The binder covered a largely hydrophobic surface of the ragulator complex protein LAMTOR3 homolog from Gordionus sp., formed by a helix, a neighboring strand edge and the loop between them. All structures were models, and every statement about binding rested on a computed assessment of the interface, not on a measurement.

Target sequence: MELENILKSFVTNHKNLHAIIYHDKEGIIILKAFDQAITENIITIDFLNIFNLSTHQINKIGMGDIKKLLITLKNYQIIQFNKDKVILTAIISKNSNMGFFLNLDEELNELSSLLQSFV

Starting binder: MSRRERKRRRLKEILAELAEYLQRIAGVESAAKARIRAVVDDDPDNTYIKFTVHNKNDDDDDDEITLELFLKADDR

Predicted complex (target, then binder):
């Protein structure tokens, strides 16, 4: 299927973008692409599930749902986007251009809509 | 204490727990007791919340974890 190749090309075309992962709310991977700077073994179900845990806690205090979650760590940043039935997770270099990356999901809206139809 | 102040206190507690969870699963070496110097920046409409955790054993910004939450969709 060419969807994975489309996603791989997207990662290759954006210099500070190292991984894109589509997964469900439980962390089950649907589609992924990553470059050689990221080893696959740091992508765990517990790590991908952080969005659901975070939104659950925020919802309990009456602040609604999280639409985007940006996590800044020592070596990289992670952005998780709520695309309703699927979650889009991006791993990027630290100190990247946040103006572009905070809206990265807009570049992939058609793919996100397609993948939601299979969940 | 006002309703807003109670909500912000509960938010800080939730974010501290999430930061400790992230330190554990991301393999951050300084997973020891974090001195939580919590800085909660939010806008008046609750559309953006920034939470920063500093490692109590080191004031180096490299050991900092930041969680930034975007809670409301733009008007679409």

The binder's first helix lay along the target helix, and its third strand paired with target K67–T72. Each design was built on and compared with the template, the best binder up to that point. All mutations were in the binder.

## Design 1

K7→L/N46→W/F70→Q came out behind in the prediction, with no reliable binding pose. In the template, binder K7 and N46 touched target M63, while strand residue F70 lay against target K68 and L102. Replacing that ring with a polar amide may have cost packing, although no mutation was isolated.

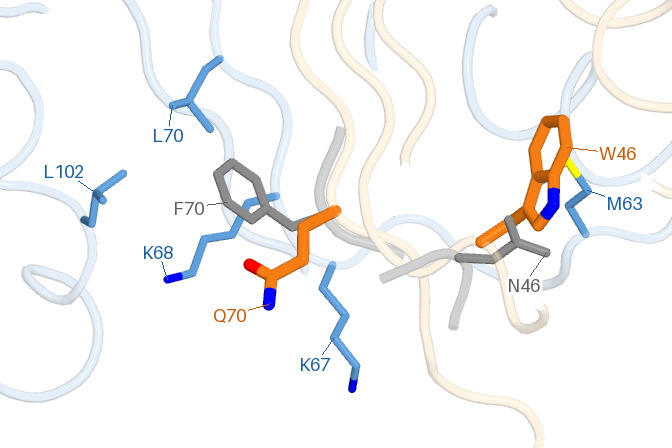
F70→Q and N46→W near target M63, K68 and L102, with old side chains gray, new ones orange and target residues blue. Each close-up shows one of several predicted models, with close polar atoms joined by dashes; only those that persist from model to model count as bonds in the text.

## Design 2

I36→S/V39→I/F70→W/D75→K left predicted binding about level and was not kept. Binder W70 retained phenylalanine's backbone hydrogen bonds to target K67 and K68 and its packing against K68 and L102, suggesting room for a larger aromatic. The other positions made no persistent target contact.

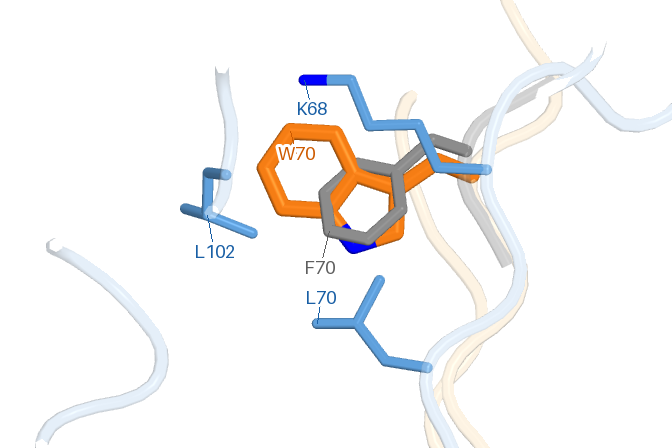
F70→W beside target K68, L70 and L102.

## Design 3

L11→A/Y21→D/E64→M/L71→V was predicted to impair binding and could not be placed with confidence. Binder L11 had rested on target I61 and M63, Y21 on target I50 and L53, and L71 on target M63 and I66. Shrinking these side chains together probably removed too much hydrophobic surface.

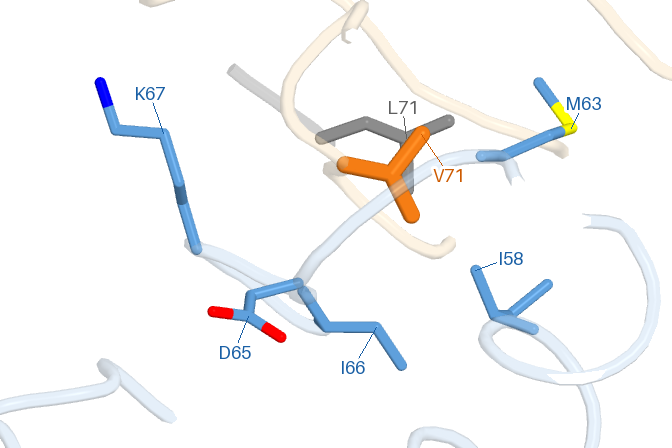
L71→V near target I58, M63 and I66.

## Design 4

N46→Q/D63→Y/E68→V/L71→D gave a predicted loss and an uncertain pose. Binder E68 had paired with target L70 through its backbone, which valine could also do. The likelier liability was aspartate at binder 71, which would put a charge against nonpolar target M63 and I66.

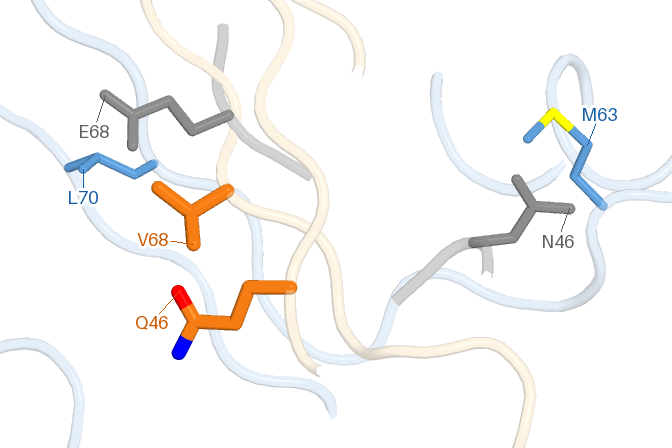
E68→V and N46→Q near target M63 and L70, overlaid on the template's pose.

## Design 5

R10→Q/L22→E/D63→E/L69→I fell behind in the prediction, without a dependable pose. Binder L22 had contacted target I50 and I71, a greasy patch ill suited to glutamate. Binder L69 had nestled against target I58, I66 and L69, where isoleucine's different branching may also have mattered.

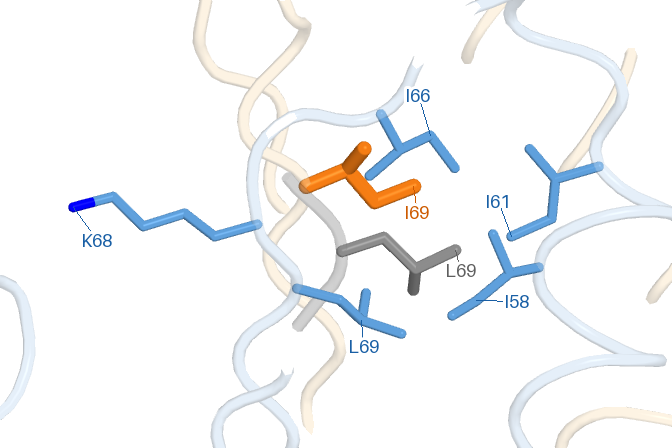
L69→I among target I58, I66 and L69.

## Design 6

L11→F alone was predicted to impair binding, and its placement was unresolved. Leucine on the binder helix had fitted against target I61 and M63. Because phenylalanine is also hydrophobic, the loss suggested that size and shape mattered here.

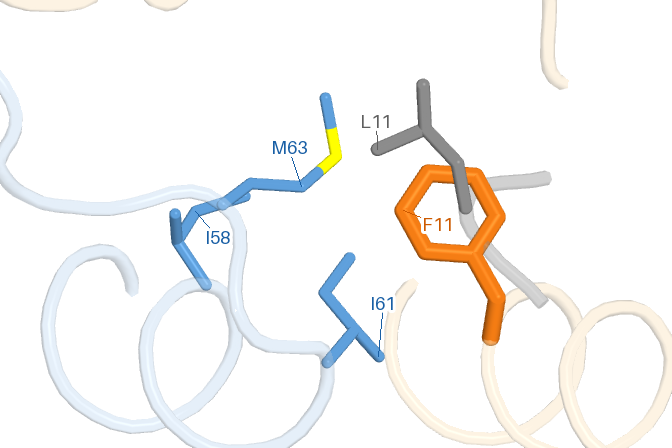
L11→F beside target I58, I61 and M63.

## Design 7

A predicted loss followed I49→F/D63→S/L67→K/L69→E, for which no convincing pose emerged. Glutamate at binder 69 would have faced the hydrophobic cluster of target I58, I66 and L69, where burying a charge is costly. A ring replacing binder I49 might also have crowded target M63.

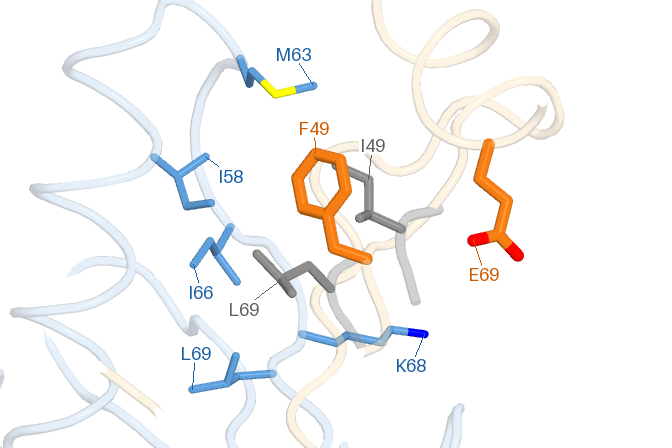
I49→F and L69→E near target I58, M63, I66 and L69.

## Design 8

L22→W/E68→W/F70→Q/L71→T came out behind in the prediction and lacked a settled pose. Tryptophan may have been too bulky where binder L22 met target I50 and I71. Meanwhile, the strand exchanged F70 and L71, both packed against the target, for smaller polar residues.

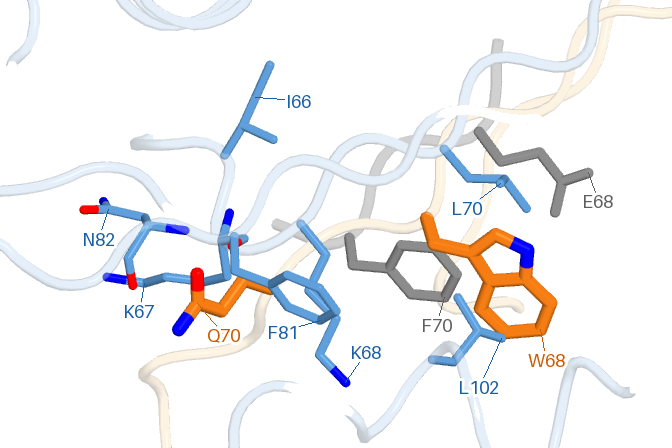
F70→Q and E68→W near target K68, L70 and L102, overlaid on the template's pose.

## Design 9

With A26→D/I65→A/F70→V/L71→R, predicted binding weakened and the pose became doubtful. The mutations shortened the binder side chains covering target L73 and L102 and directed arginine toward target M63 and I66. Either lost packing or the added charge could have been responsible.

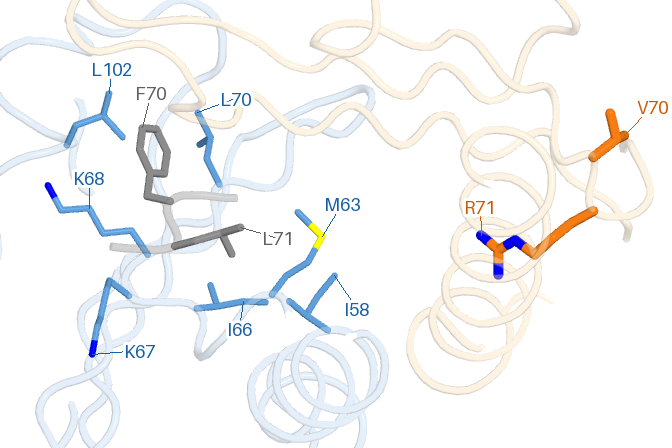
F70→V and L71→R near target M63, I66 and L102, overlaid on the template's pose.

## Design 10

I14→E/A73→K/D74→P came out ahead in the prediction and became the template. Binder I14 had touched target Q57 and I61, whereas E14 kept only I61, and binder T66 gained a hydrogen bond to target T72. Neither loop mutation made lasting contact. Glutamate may have suited nearby target K60, but the contacts did not clearly explain the gain.

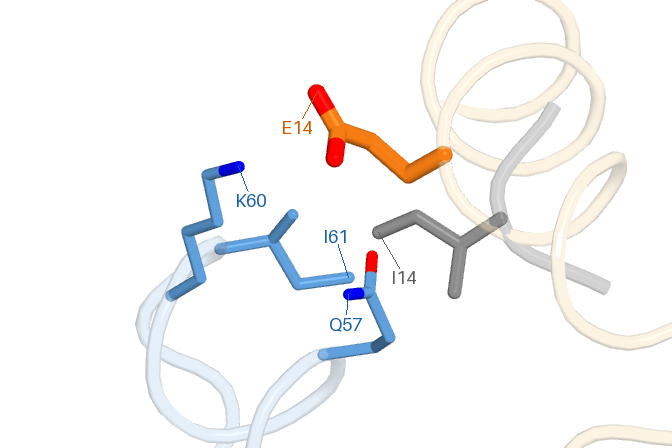
I14→E beside target Q57, K60 and I61.

## Design 11

Y21→K/K33→N/N55→D produced a large predicted loss, with no trustworthy pose. Of these binder residues, only Y21 had consistently engaged the target, hydrogen bonding to the D46 backbone and lying against D46, I50 and L53. Losing its ring and hydroxyl was the most plausible cause, in line with design 3.

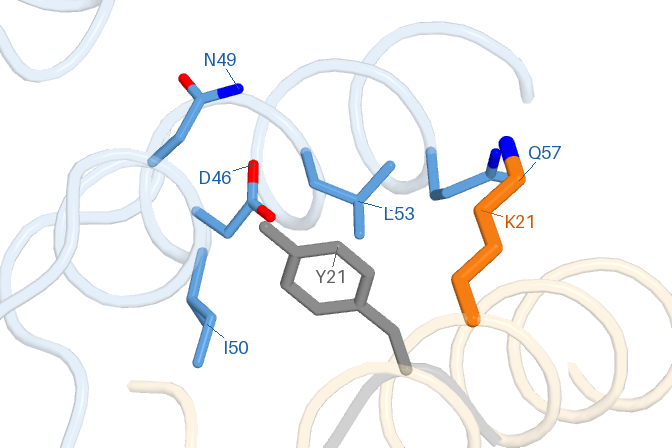
Y21→K near target D46, I50 and L53.

## Design 12

I49→V/L67→Y/F70→V/L71→N fell far behind in the prediction and could not be positioned reliably. Binder L71 had packed against target I58, M63 and I66, a poor setting for an amide. Valines at binder 49 and 70 probably also reduced coverage of target M63 and L102.

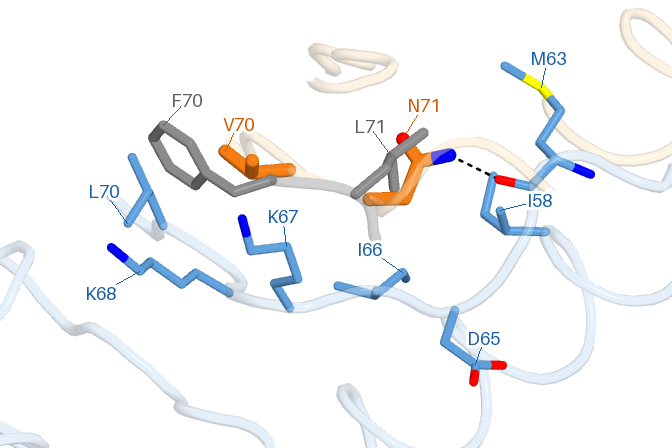
F70→V and L71→N near target I58, M63, I66 and K68.

## Design 13

K7→F/E68→D/F70→W/L71→I was predicted to improve binding and was carried forward. Binder F7 still met target M63, D68 preserved strand pairing, and W70 additionally reached target L69 and L70. Binder I71 kept target I58 and M63 while exchanging I66 for G64.

Elsewhere, binder T47 and P74 gained contact with target M63, and binder N46 left it to hydrogen bond with target K67. Binder T66 lost its added hydrogen bond, and binder L69 lost target I66. Better enclosure of the methionine may have helped, but no single mutation could be credited.

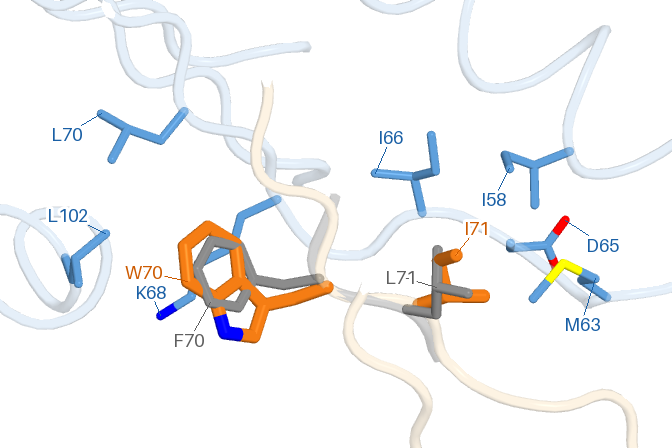
F70→W and L71→I near target I58, M63, L70 and L102.

## Design 14

E14→N/L22→I/L67→F made little predicted difference, so the template stood. In that template, binder E14 formed a salt bridge with target K60; asparagine instead hydrogen bonded to the target Q57 backbone. Binder I22 stayed on target I50, and F67 shifted from target L69 to I71. Binder Y21 and W70 lost some packing, so the changes may have offset one another.

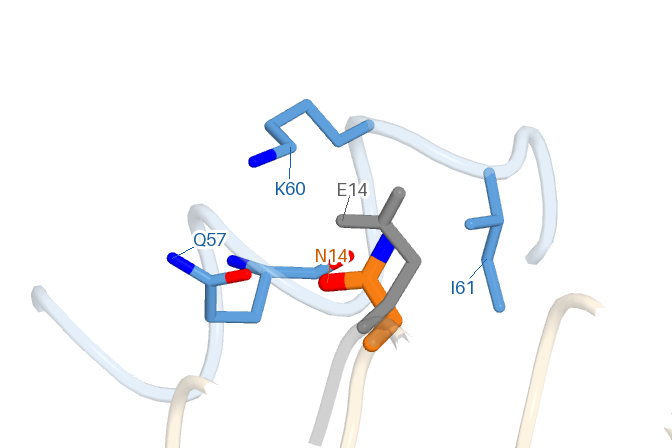
E14→N beside target Q57, K60 and I61.

## Design 15

R9→A/E17→R/L18→I/E64→Y yielded a predicted gain and became the template. On the binder helix, I18 kept target S54 and traded L53 for Q57, while F7 gained target I61 and E14 gained Q57. Binder R17 replaced a hydrogen bond to target Q57 with packing and sat near the like charge of target K60. Binder A9 stayed clear of the target, and Y64 only grazed it. The added packing may have outweighed the repulsion.

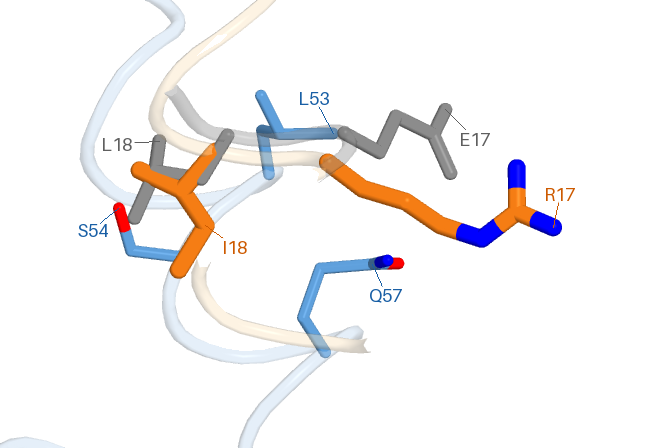
L18→I and E17→R near target L53, S54 and Q57.

## Design 16

L22→I alone came out ahead in the prediction and was retained. Binder L22 had touched only target I50, whereas isoleucine also reached target I71. Binder L69 and I71 regained target I66, although binder R17 lost target Q57 and W70 lost target L69. Isoleucine apparently fitted better here, but the same mutation brought no net gain in design 14, so its benefit probably depended on the surrounding residues.

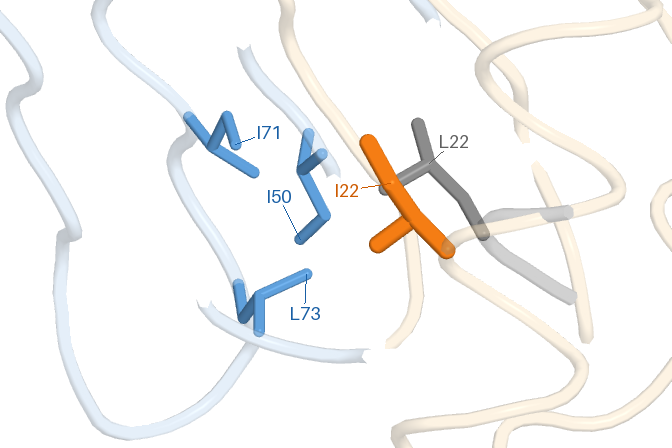
L22→I beside target I50, I71 and L73.

## Design 17

A26→L/E29→P/I65→V left predicted binding essentially unchanged and was not adopted. Binder L26 packed against target F47 and L73, where alanine had only brushed L73. Binder V65 kept target L73, P29 remained off the interface, and binder I25 lost target I50. Extra hydrophobic contact at this edge brought no evident net benefit.

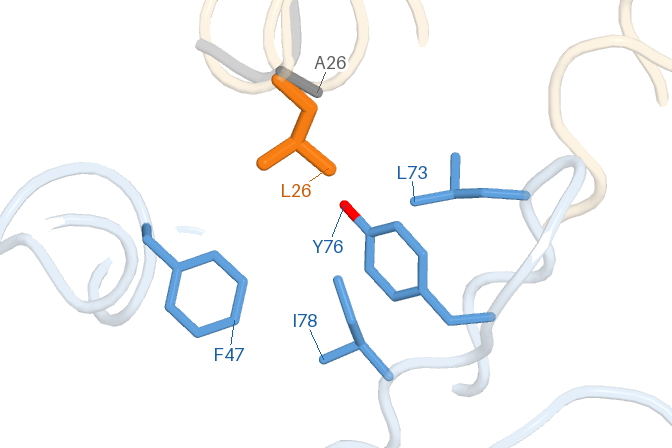
A26→L near target F47 and L73.

## The final binder

Design 16 was the best overall, with a confidently modelled interface and predicted binding far better than the start's.

Final sequence: MSRRERFRARLKEELARIAEYIQRIAGVESAAKARIRAVVDDDPDNTYIKFTVHNKNDDDDDDYITLDLWIKKPDR

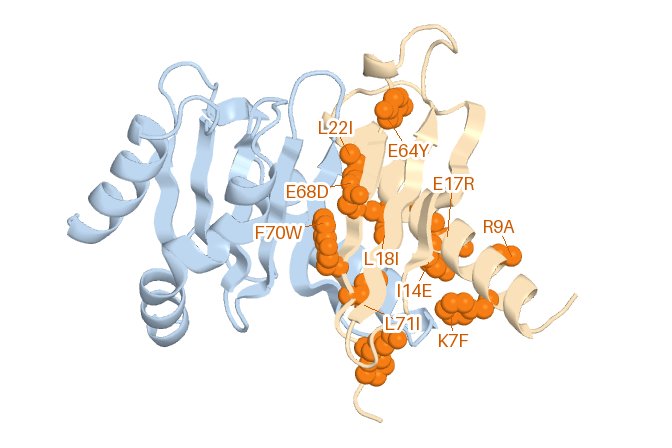
The final complex, with the target pale blue, the binder pale orange and side chains that differ from the start as orange spheres.

The predictions favored a binder that paired a strand with the target's exposed edge and covered the adjoining hydrophobic surface. On the binder helix, they favored leucine at 11 against target I61 and M63, tyrosine at 21 against D46, I50 and L53, and isoleucine at 22 between I50 and I71. Binder 14, near target Q57 and K60, accepted polar or acidic residues.

On the binder strand, the predictions favored leucine at 69 in the target's I58/I66/L69 cluster, an aromatic at 70 over K68 and L102, and leucine or isoleucine at 71 against I58 and M63. They disfavored charge at binder 21, 22, 69 and 71, large rings at 11 and 22, and smaller or polar replacements at 70 and 71. Most of these preferences were inferred from combined mutations, as only L11→F and L22→I were tested alone.